# Designing a minibinder against a bacterial universal stress protein

Target, a bacterial universal stress protein: MKIIVPSAGPVPDQRTAGYVINIAKRLNAQLVVLRVLMEKETEAVGEQSLSLFIEKGKKEKVPVIGILRRGDIASVIIEVAEEKSVDLIILGVSRGEIVAEWLNAEAMEKTDIPVLIIPKWVPPADRS

Starting binder, 88 residues: MEVRYRLIIPIPLEGGDPFSLAFNKSISEEEFEENKEKIKKKFLEREIVAKVIRPLLEMFKENENLEENLEEKDKEFYKIFVEAYKNQ

Predicted structure:
Amino acid sequence: MKIIVPSAGPVPDQRTAGYVINIAKRLNAQLVVLRVLMEKETEAVGEQSLSLFIEKGKKEKVPVIGILRRGDIASVIIEVAEEKSVDLIILGVSRGEIVAEWLNAEAMEKTDIPVLIIPKWVPPADRS
Amino acid sequence: MEVRYRLIIPIPLEGGDPFSLAFNKSISEEEFEENKEKIKKKFLEREIVAKVIRPLLEMFKENENLEENLEEKDKEFYKIFVEAYKNQ
């Protein structure tokens, strides 16, 4: 089973990464972490955005691969999900709530792959 | 004419807002009107829903008051979903 999660950036990812890793562990799944680089974001900075998931995956023995792409976020998510034969897409609500709502609606309309949405308000994942 | 059906299943989390599991399905208007309840059950019985939802419910530990936290439109789907899962 494969799960894809787009990285929303270091601050939003701190809130959600624990839940994503726990879900992947319970599903016995490989995790694909995707960072769609912003226009001015370098690949080196983009790889730092992936590192939180990679390090948590190592700690919890969850297989994680990181992917960098440029382009339209919703289109890239679907392209990578199809390329990697992903079974589940996980999207978080970031500080840019309007953007996260748009991504969730866009992803749902372009694919039959199930989408799990992590809400804005969640307790710290270290309690699970 | 095709109708796009969107199923959203809330997954409650103690101390926070619910997670949402969402699916899209395109079906004909005739198929939808003739088979509404069967379509809902068939959609909920998809293998990936079973593989994703059961472990998530176990992870978050089921709460007796989960239905009370749901909007009315979601309560019917949640009941069908939980029943289908418990019978698998």

The site centers on the target's V115–I118 strand, which pairs with the binder's second strand. The binder's second helix lies across target I23, L27 and L88, while a binder loop reaches target P119–P123. All structures and binding outcomes here are computed, and none comes from an assay.

Each mutant is made from the parent sequence, meaning the best design so far. Substitutions always refer to binder positions.

## 1. Positions 17, 46 and 59

With D to E at position 17, R to N at 46 and M to K at 59, binding is expected to decrease. No reliable pose emerges. In the parent, binder M59 rests against target N22, I23 and R26, so lysine may bring unwelcome positive charge near that arginine.

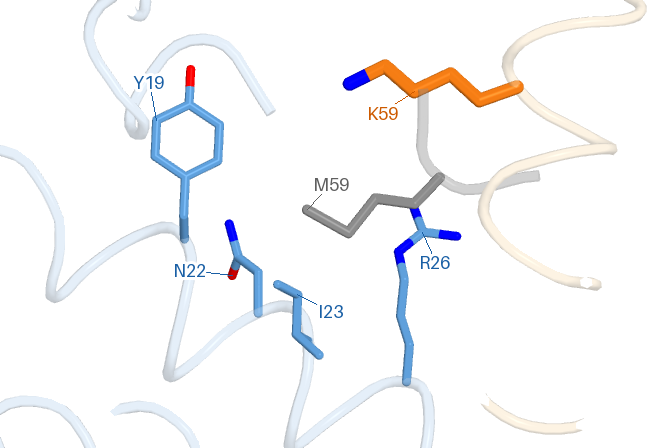
M to K at 59, overlaid on the parent's pose near target Y19, N22, I23 and R26, with the old side chain gray, the new orange and target residues blue. In every panel, a dashed line is a polar contact in that particular model; only those that persist from model to model count as bonds in the text.

## 2. Positions 23 and 46

Relative to the parent sequence, F to Y at position 23 with R to H at 46 is predicted to bind about the same. Tyrosine keeps an aromatic ring against target P114, and histidine gives up only a faint contact with target D112.

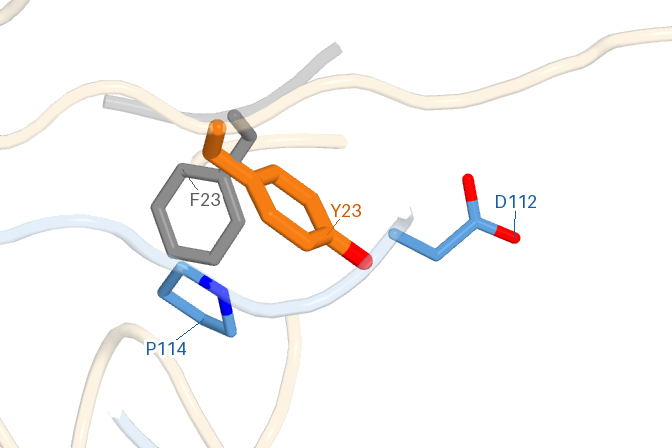
F to Y at 23, beside target D112 and P114.

## 3. Positions 22 and 23

The mutant with A to M at position 22 and F to Y at 23 is predicted to roughly keep the parent's affinity. Methionine preserves the backbone hydrogen bond to target V115 and packs there instead of against target M108. Tyrosine leaves target P114, so gains and losses may cancel.

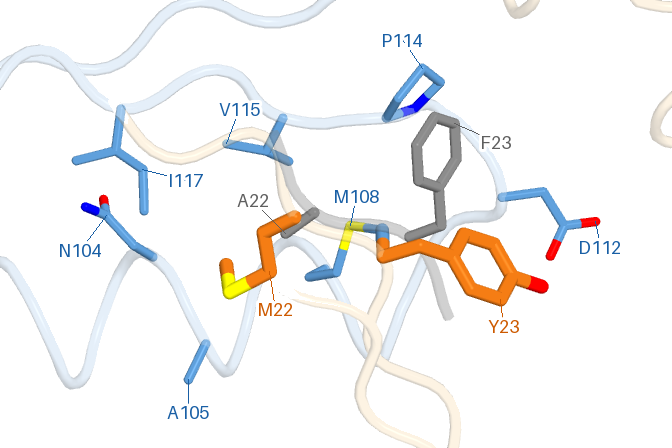
A to M at 22 and F to Y at 23, near target M108, D112, P114 and V115.

## 4. Positions 55 and 87

Judged against the parent, P to T at position 55 with N to L at 87 confers greatly improved predicted binding. Position 55 moves its packing from target L27 to R26, while 87 has no lasting target contact either way. Proline cannot donate a backbone hydrogen bond, so replacing it may steady the second helix, although neither substitution is tested alone. Both carry forward.

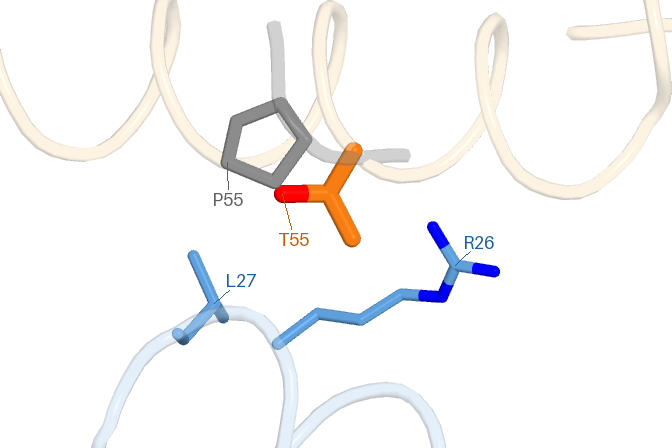
P to T at 55, beside target R26 and L27.

## 5. Positions 14 and 48

The sequence containing E to H at position 14 and I to M at 48 is predicted to bind more loosely. Histidine gains packing on target V122 and P123, and methionine trades target P114 for D87. However, binder D17 loses its backbone hydrogen bond to target W121, and binder L13 leaves target P123. The loop's new contacts may displace more useful ones.

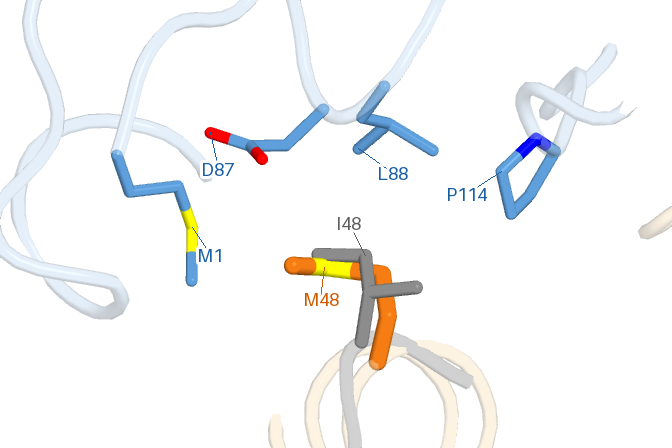
I to M at 48, among target M1, D87, L88 and P114.

## 6. Positions 17, 21 and 22

D to I at position 17, L to Y at 21 and A to L at 22: drop this one, as predicted binding is far worse. The pose shifts, and the backbone hydrogen bonds to target W121 and V115 disappear. Tyrosine also loses leucine's contact with target L116. Its larger, polar-tipped ring may fit poorly along the paired strands.

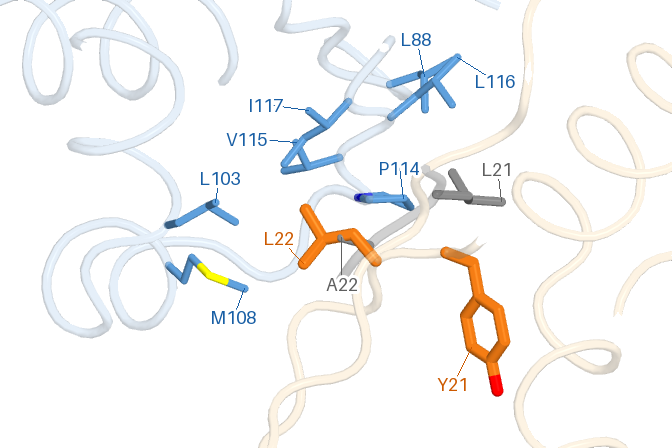
L to Y at 21 and A to L at 22, near target V115, L116 and I117.

## 7. Positions 24, 58 and 59

Once N to Q at position 24, E to V at 58 and M to S at 59 are made, binding is expected to fall. Glutamine gains a hydrogen bond to the target M108 backbone, and 58 still just grazes target R26. Serine loses methionine's packing against the target helix, plausibly because it is too short.

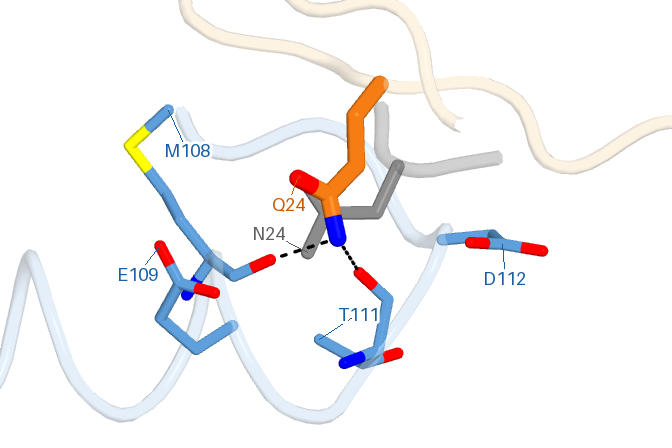
N to Q at 24 near target M108, E109 and T111, with the parent overlaid on the new pose.

## 8. Positions 17 and 59

Relative to the parent, D to N at position 17 with M to Q at 59 is predicted to bind far worse. There is no dependable pose to inspect. Both substitutions roughly preserve size, which suggests that the aspartate's charge near target W121, the methionine's nonpolar surface on target I23, or both may matter.

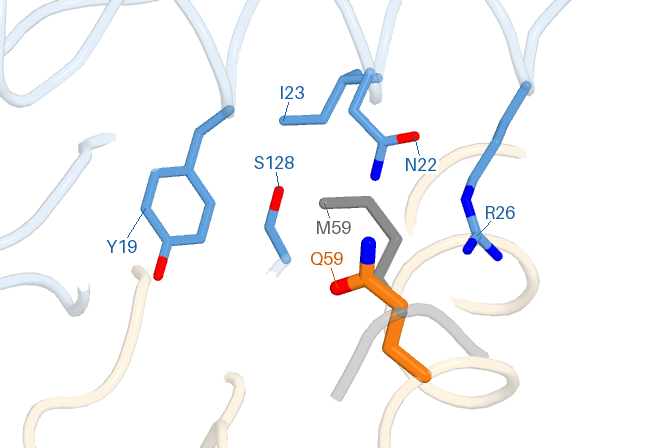
M to Q at 59, near target Y19, N22, I23 and R26.

## 9. Positions 23 and 24

The mutant with F to I at position 23 and N to E at 24 is expected to retain about the same affinity. Isoleucine only brushes target P114, where phenylalanine packs, but glutamate settles against target M108 and hydrogen-bonds to the target E109 backbone. This end of the strand seems tolerant.

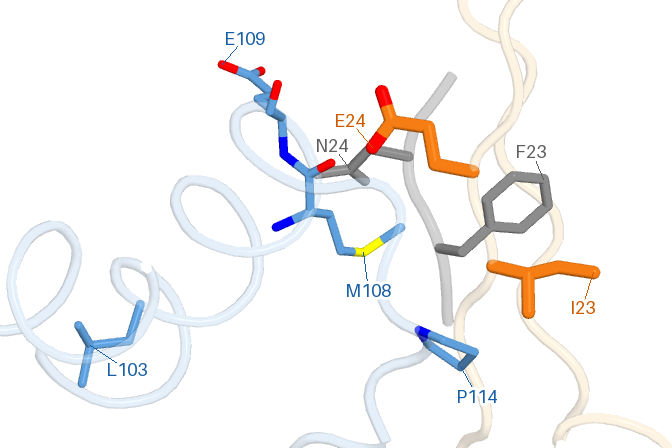
F to I at 23 and N to E at 24, near target M108, E109 and P114.

## 10. Positions 20 and 22

Judged against the parent, S to K at position 20 with A to M at 22 improves modelled binding. Both keep their backbone hydrogen bonds, to target I117 and V115 respectively. Lysine gives up serine's packing, but methionine reaches the hydrophobic target L103 and V115, and binder R4 gains contacts along target E109–T111.

Extra nonpolar packing is a plausible cause, yet the same methionine brings no gain in mutant 3, so its benefit may depend on context. Both substitutions carry forward.

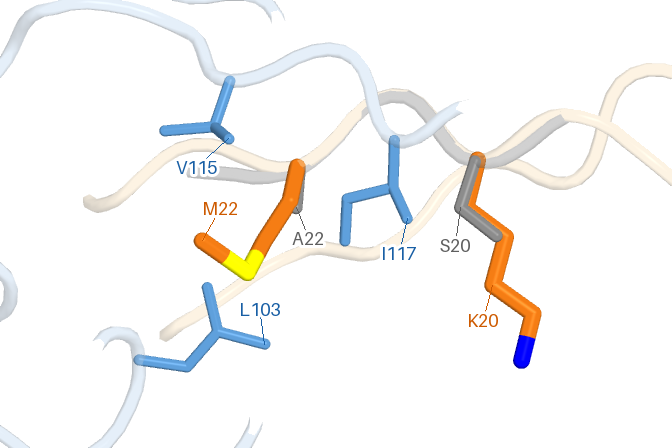
S to K at 20 and A to M at 22, beside target L103, V115 and I117.

## 11. Positions 13 and 48

The sequence containing L to A at position 13 and I to M at 48 is predicted to bind much more loosely. Alanine loses leucine's hold on target V122 and P123, probably leaving their nonpolar surfaces uncovered. Methionine again swaps target P114 for D87 and may share the blame.

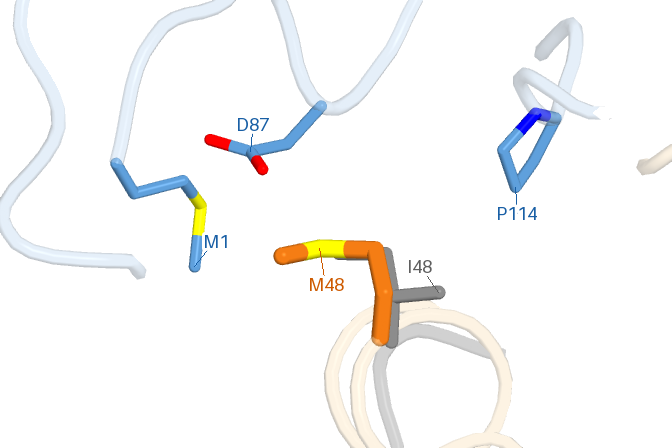
I to M at 48, beside target M1, D87 and P114.

## 12. Positions 14 and 16

E to D at position 14 with G to A at 16 is one to drop, with weaker predicted binding. Aspartate loses a marginal contact with target P123, while alanine gains packing on target V122. Farther away, binder R4 lets go of target E109–T111. The loop may need glycine's flexibility, but the local contacts don't explain the decline.

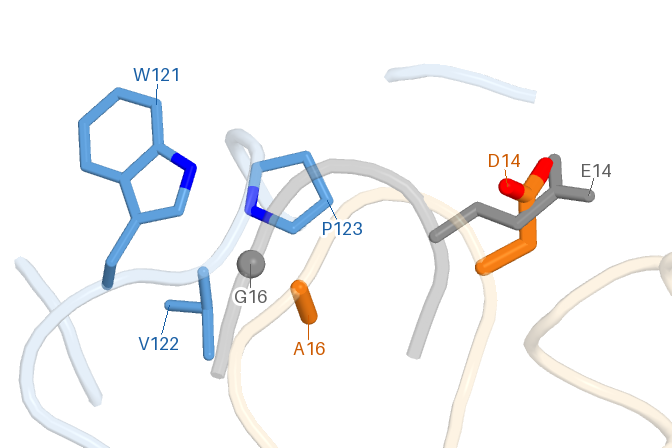
E to D at 14 and G to A at 16, near target W121, V122 and P123.

## 13. Positions 19 and 21

With F to I at position 19 and L to I at 21, binding is expected to decrease sharply. Binder F19 spans target Y19, L116, I118, P119 and V122, whereas isoleucine reaches only L116 and P119. Position 21 still meets target L116, but binder D17 loses its bond to target W121. Hydrophobicity alone seems insufficient here without the ring's breadth.

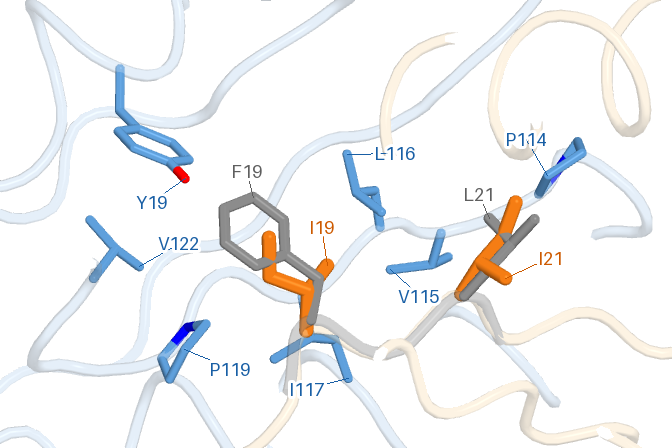
F to I at 19 and L to I at 21, near target Y19, L116, P119 and V122.

## 14. Positions 13 and 59

Relative to the parent, L to R at position 13 with M to Q at 59 is predicted to bind worse. Arginine leaves target V122 and P123 for P119. Glutamine keeps target R26 but loses Y19, N22 and I23. Both put polar groups where nonpolar side chains seem to fit better.

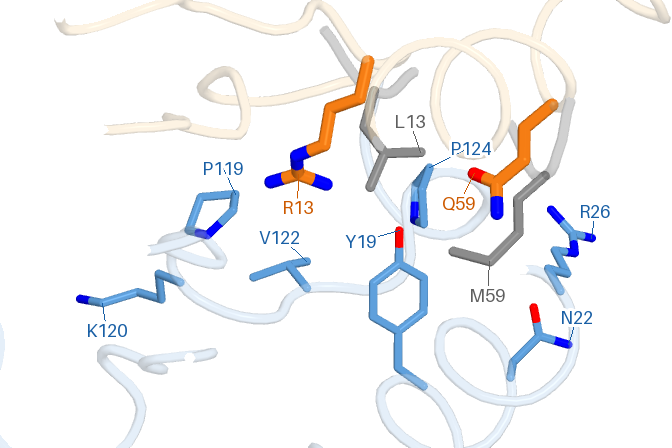
L to R at 13 and M to Q at 59, near target Y19, R26, P119 and V122.

## 15. Positions 4 and 56

The mutant with R to A at position 4 and L to S at 56 is predicted to lose a great deal of affinity. No convincing pose remains. Alanine cannot reproduce arginine's salt bridge to target D112 or its hydrogen bonds to the nearby backbone. Serine is a small, polar replacement for a leucine nestled against target I23 and L116. Either loss could be responsible.

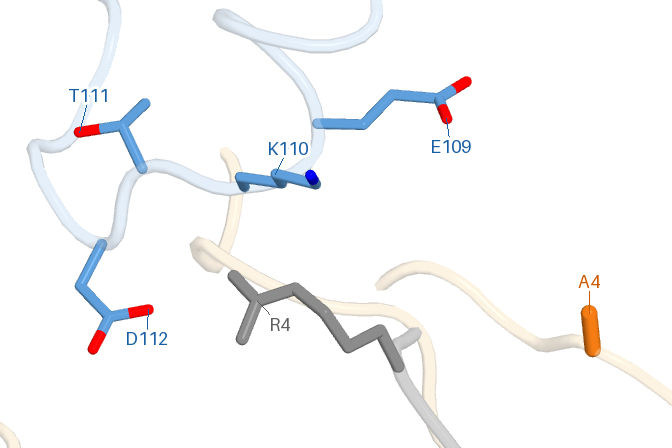
R to A at 4, overlaid on the parent's pose beside target E109–D112.

## 16. Positions 6, 17 and 52

Judged against the parent, R to K at position 6, D to T at 17 and V to S at 52 together confer greatly diminished predicted binding. The pose is too uncertain to read. In the parent, these positions hydrogen-bond to target L103, hydrogen-bond to target W121 and cover target L88, respectively. Serine seems a poor partner for that leucine, but its effect is not isolated.

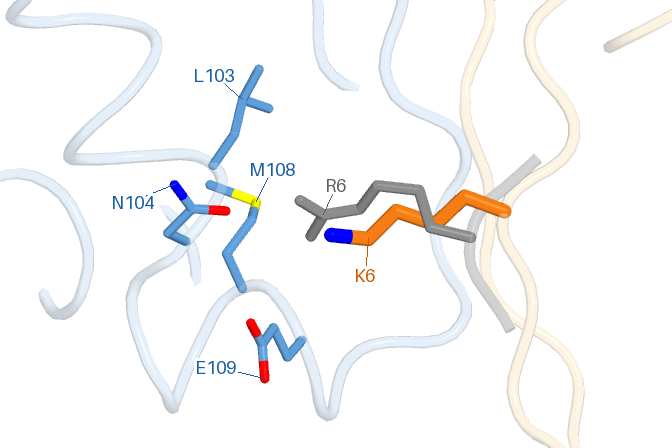
R to K at 6, near target L103, N104, M108 and E109.

## 17. Positions 14, 27 and 48

The sequence containing E to K at position 14, I to M at 27 and I to V at 48 is predicted to bind more tightly. Position 14 still just skims target P123, and 27 has no stable target contact. Valine moves from target M1 and P114 to D87, and binder E62 gains a salt bridge with target R26.

Methionine at 48 also reaches D87 in mutants predicted to be weaker, so that contact alone cannot explain the gain. Valine's smaller size may help the helix settle. All three substitutions carry forward.

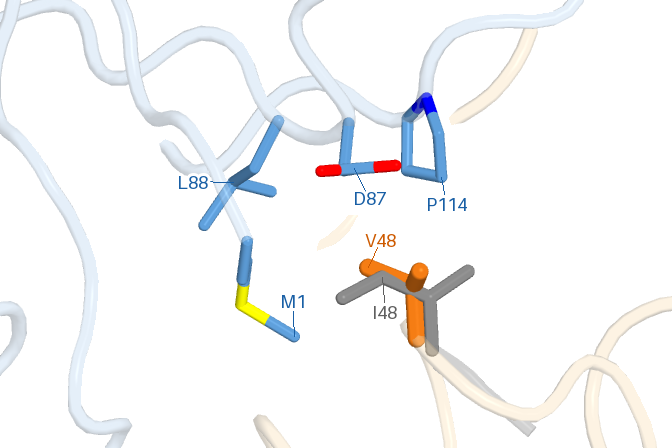
I to V at 48, among target M1, D87, L88 and P114.

## 18. Positions 10, 18 and 59

P to E at position 10, P to S at 18 and M to L at 59: drop, since modelled binding is worse. Neither proline makes much contact, but they may shape the loop, because binder L13 now leaves target V122 and binder D17 changes how it bonds to target W121. Leucine at 59 keeps only target Y19, losing N22, I23 and R26.

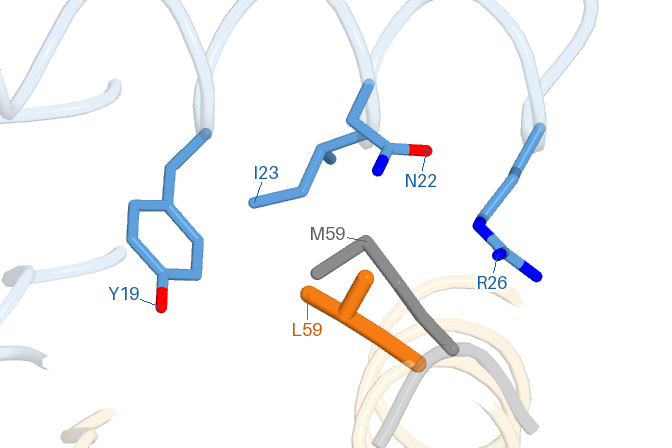
M to L at 59, beside target Y19, N22, I23 and R26.

## 19. Positions 17 and 59

Once D to E at position 17 and M to L at 59 are made, binding is expected to decrease. Glutamate preserves the contacts with target P119 and W121, including the backbone bond. Leucine merely grazes target I23 and R26. This points toward position 59, where a branched side chain may lack methionine's flexible reach.

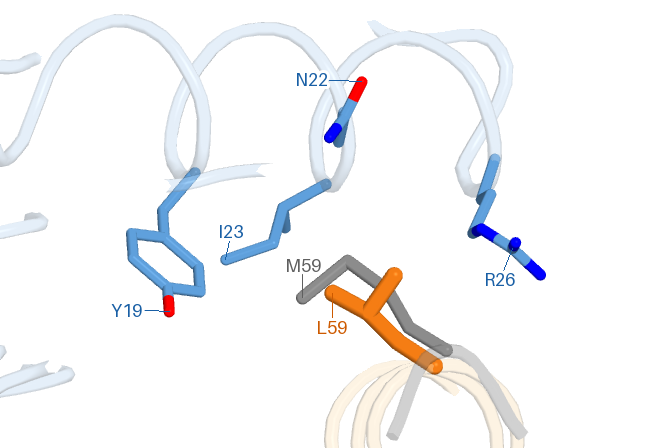
M to L at 59, paired in this mutant with D to E at 17, near target Y19, N22, I23 and R26.

## The best design and what the target favors

The best design is mutant 17, which also inherits the substitutions of mutants 4 and 10. It is predicted to bind far better than the start, with a confidently modelled interface.

Final sequence: MEVRYRLIIPIPLKGGDPFKLMFNKSMSEEEFEENKEKIKKKFLEREVVAKVIRTLLEMFKENENLEENLEEKDKEFYKIFVEAYKLQ

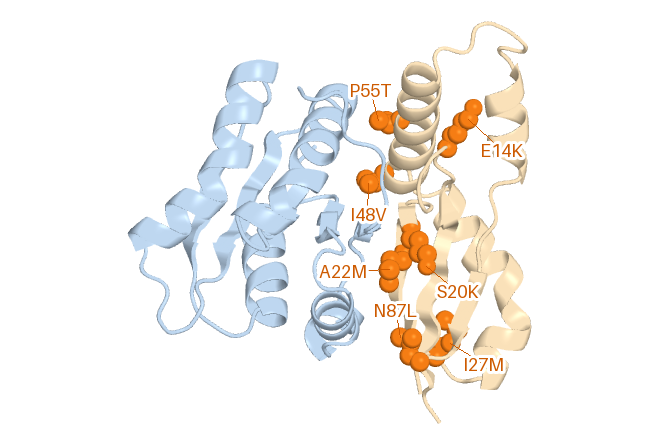
The final complex, with the target pale blue, the binder pale orange and side chains that differ from the start as orange spheres.

The predictions favor a strand that pairs, through binder positions 20 and 22, with the backbone of target I117 and V115. Beside those bonds, they favor a broad aromatic at 19, leucine at 21 against target L116, and methionine at 22 reaching target L103. Positions 23 and 24 are more forgiving.

In the loop, they favor leucine at 13 over target V122 and P123, and a shape that lets binder D17 bond to the target W121 backbone.

Along the helix, they favor compact valines at 48 and 52, threonine at 55, leucine at 56, and glutamate at 62 opposite target R26. Methionine at 59 covers the target helix from Y19 to R26, and every mutant replacing it is predicted to be weaker, although each also changes something else.

On these predictions, avoid small or polar replacements at 13, 52, 56 and 59, losing the ring at 19, methionine at 48, and loop changes that gain a contact at the expense of the W121 bond.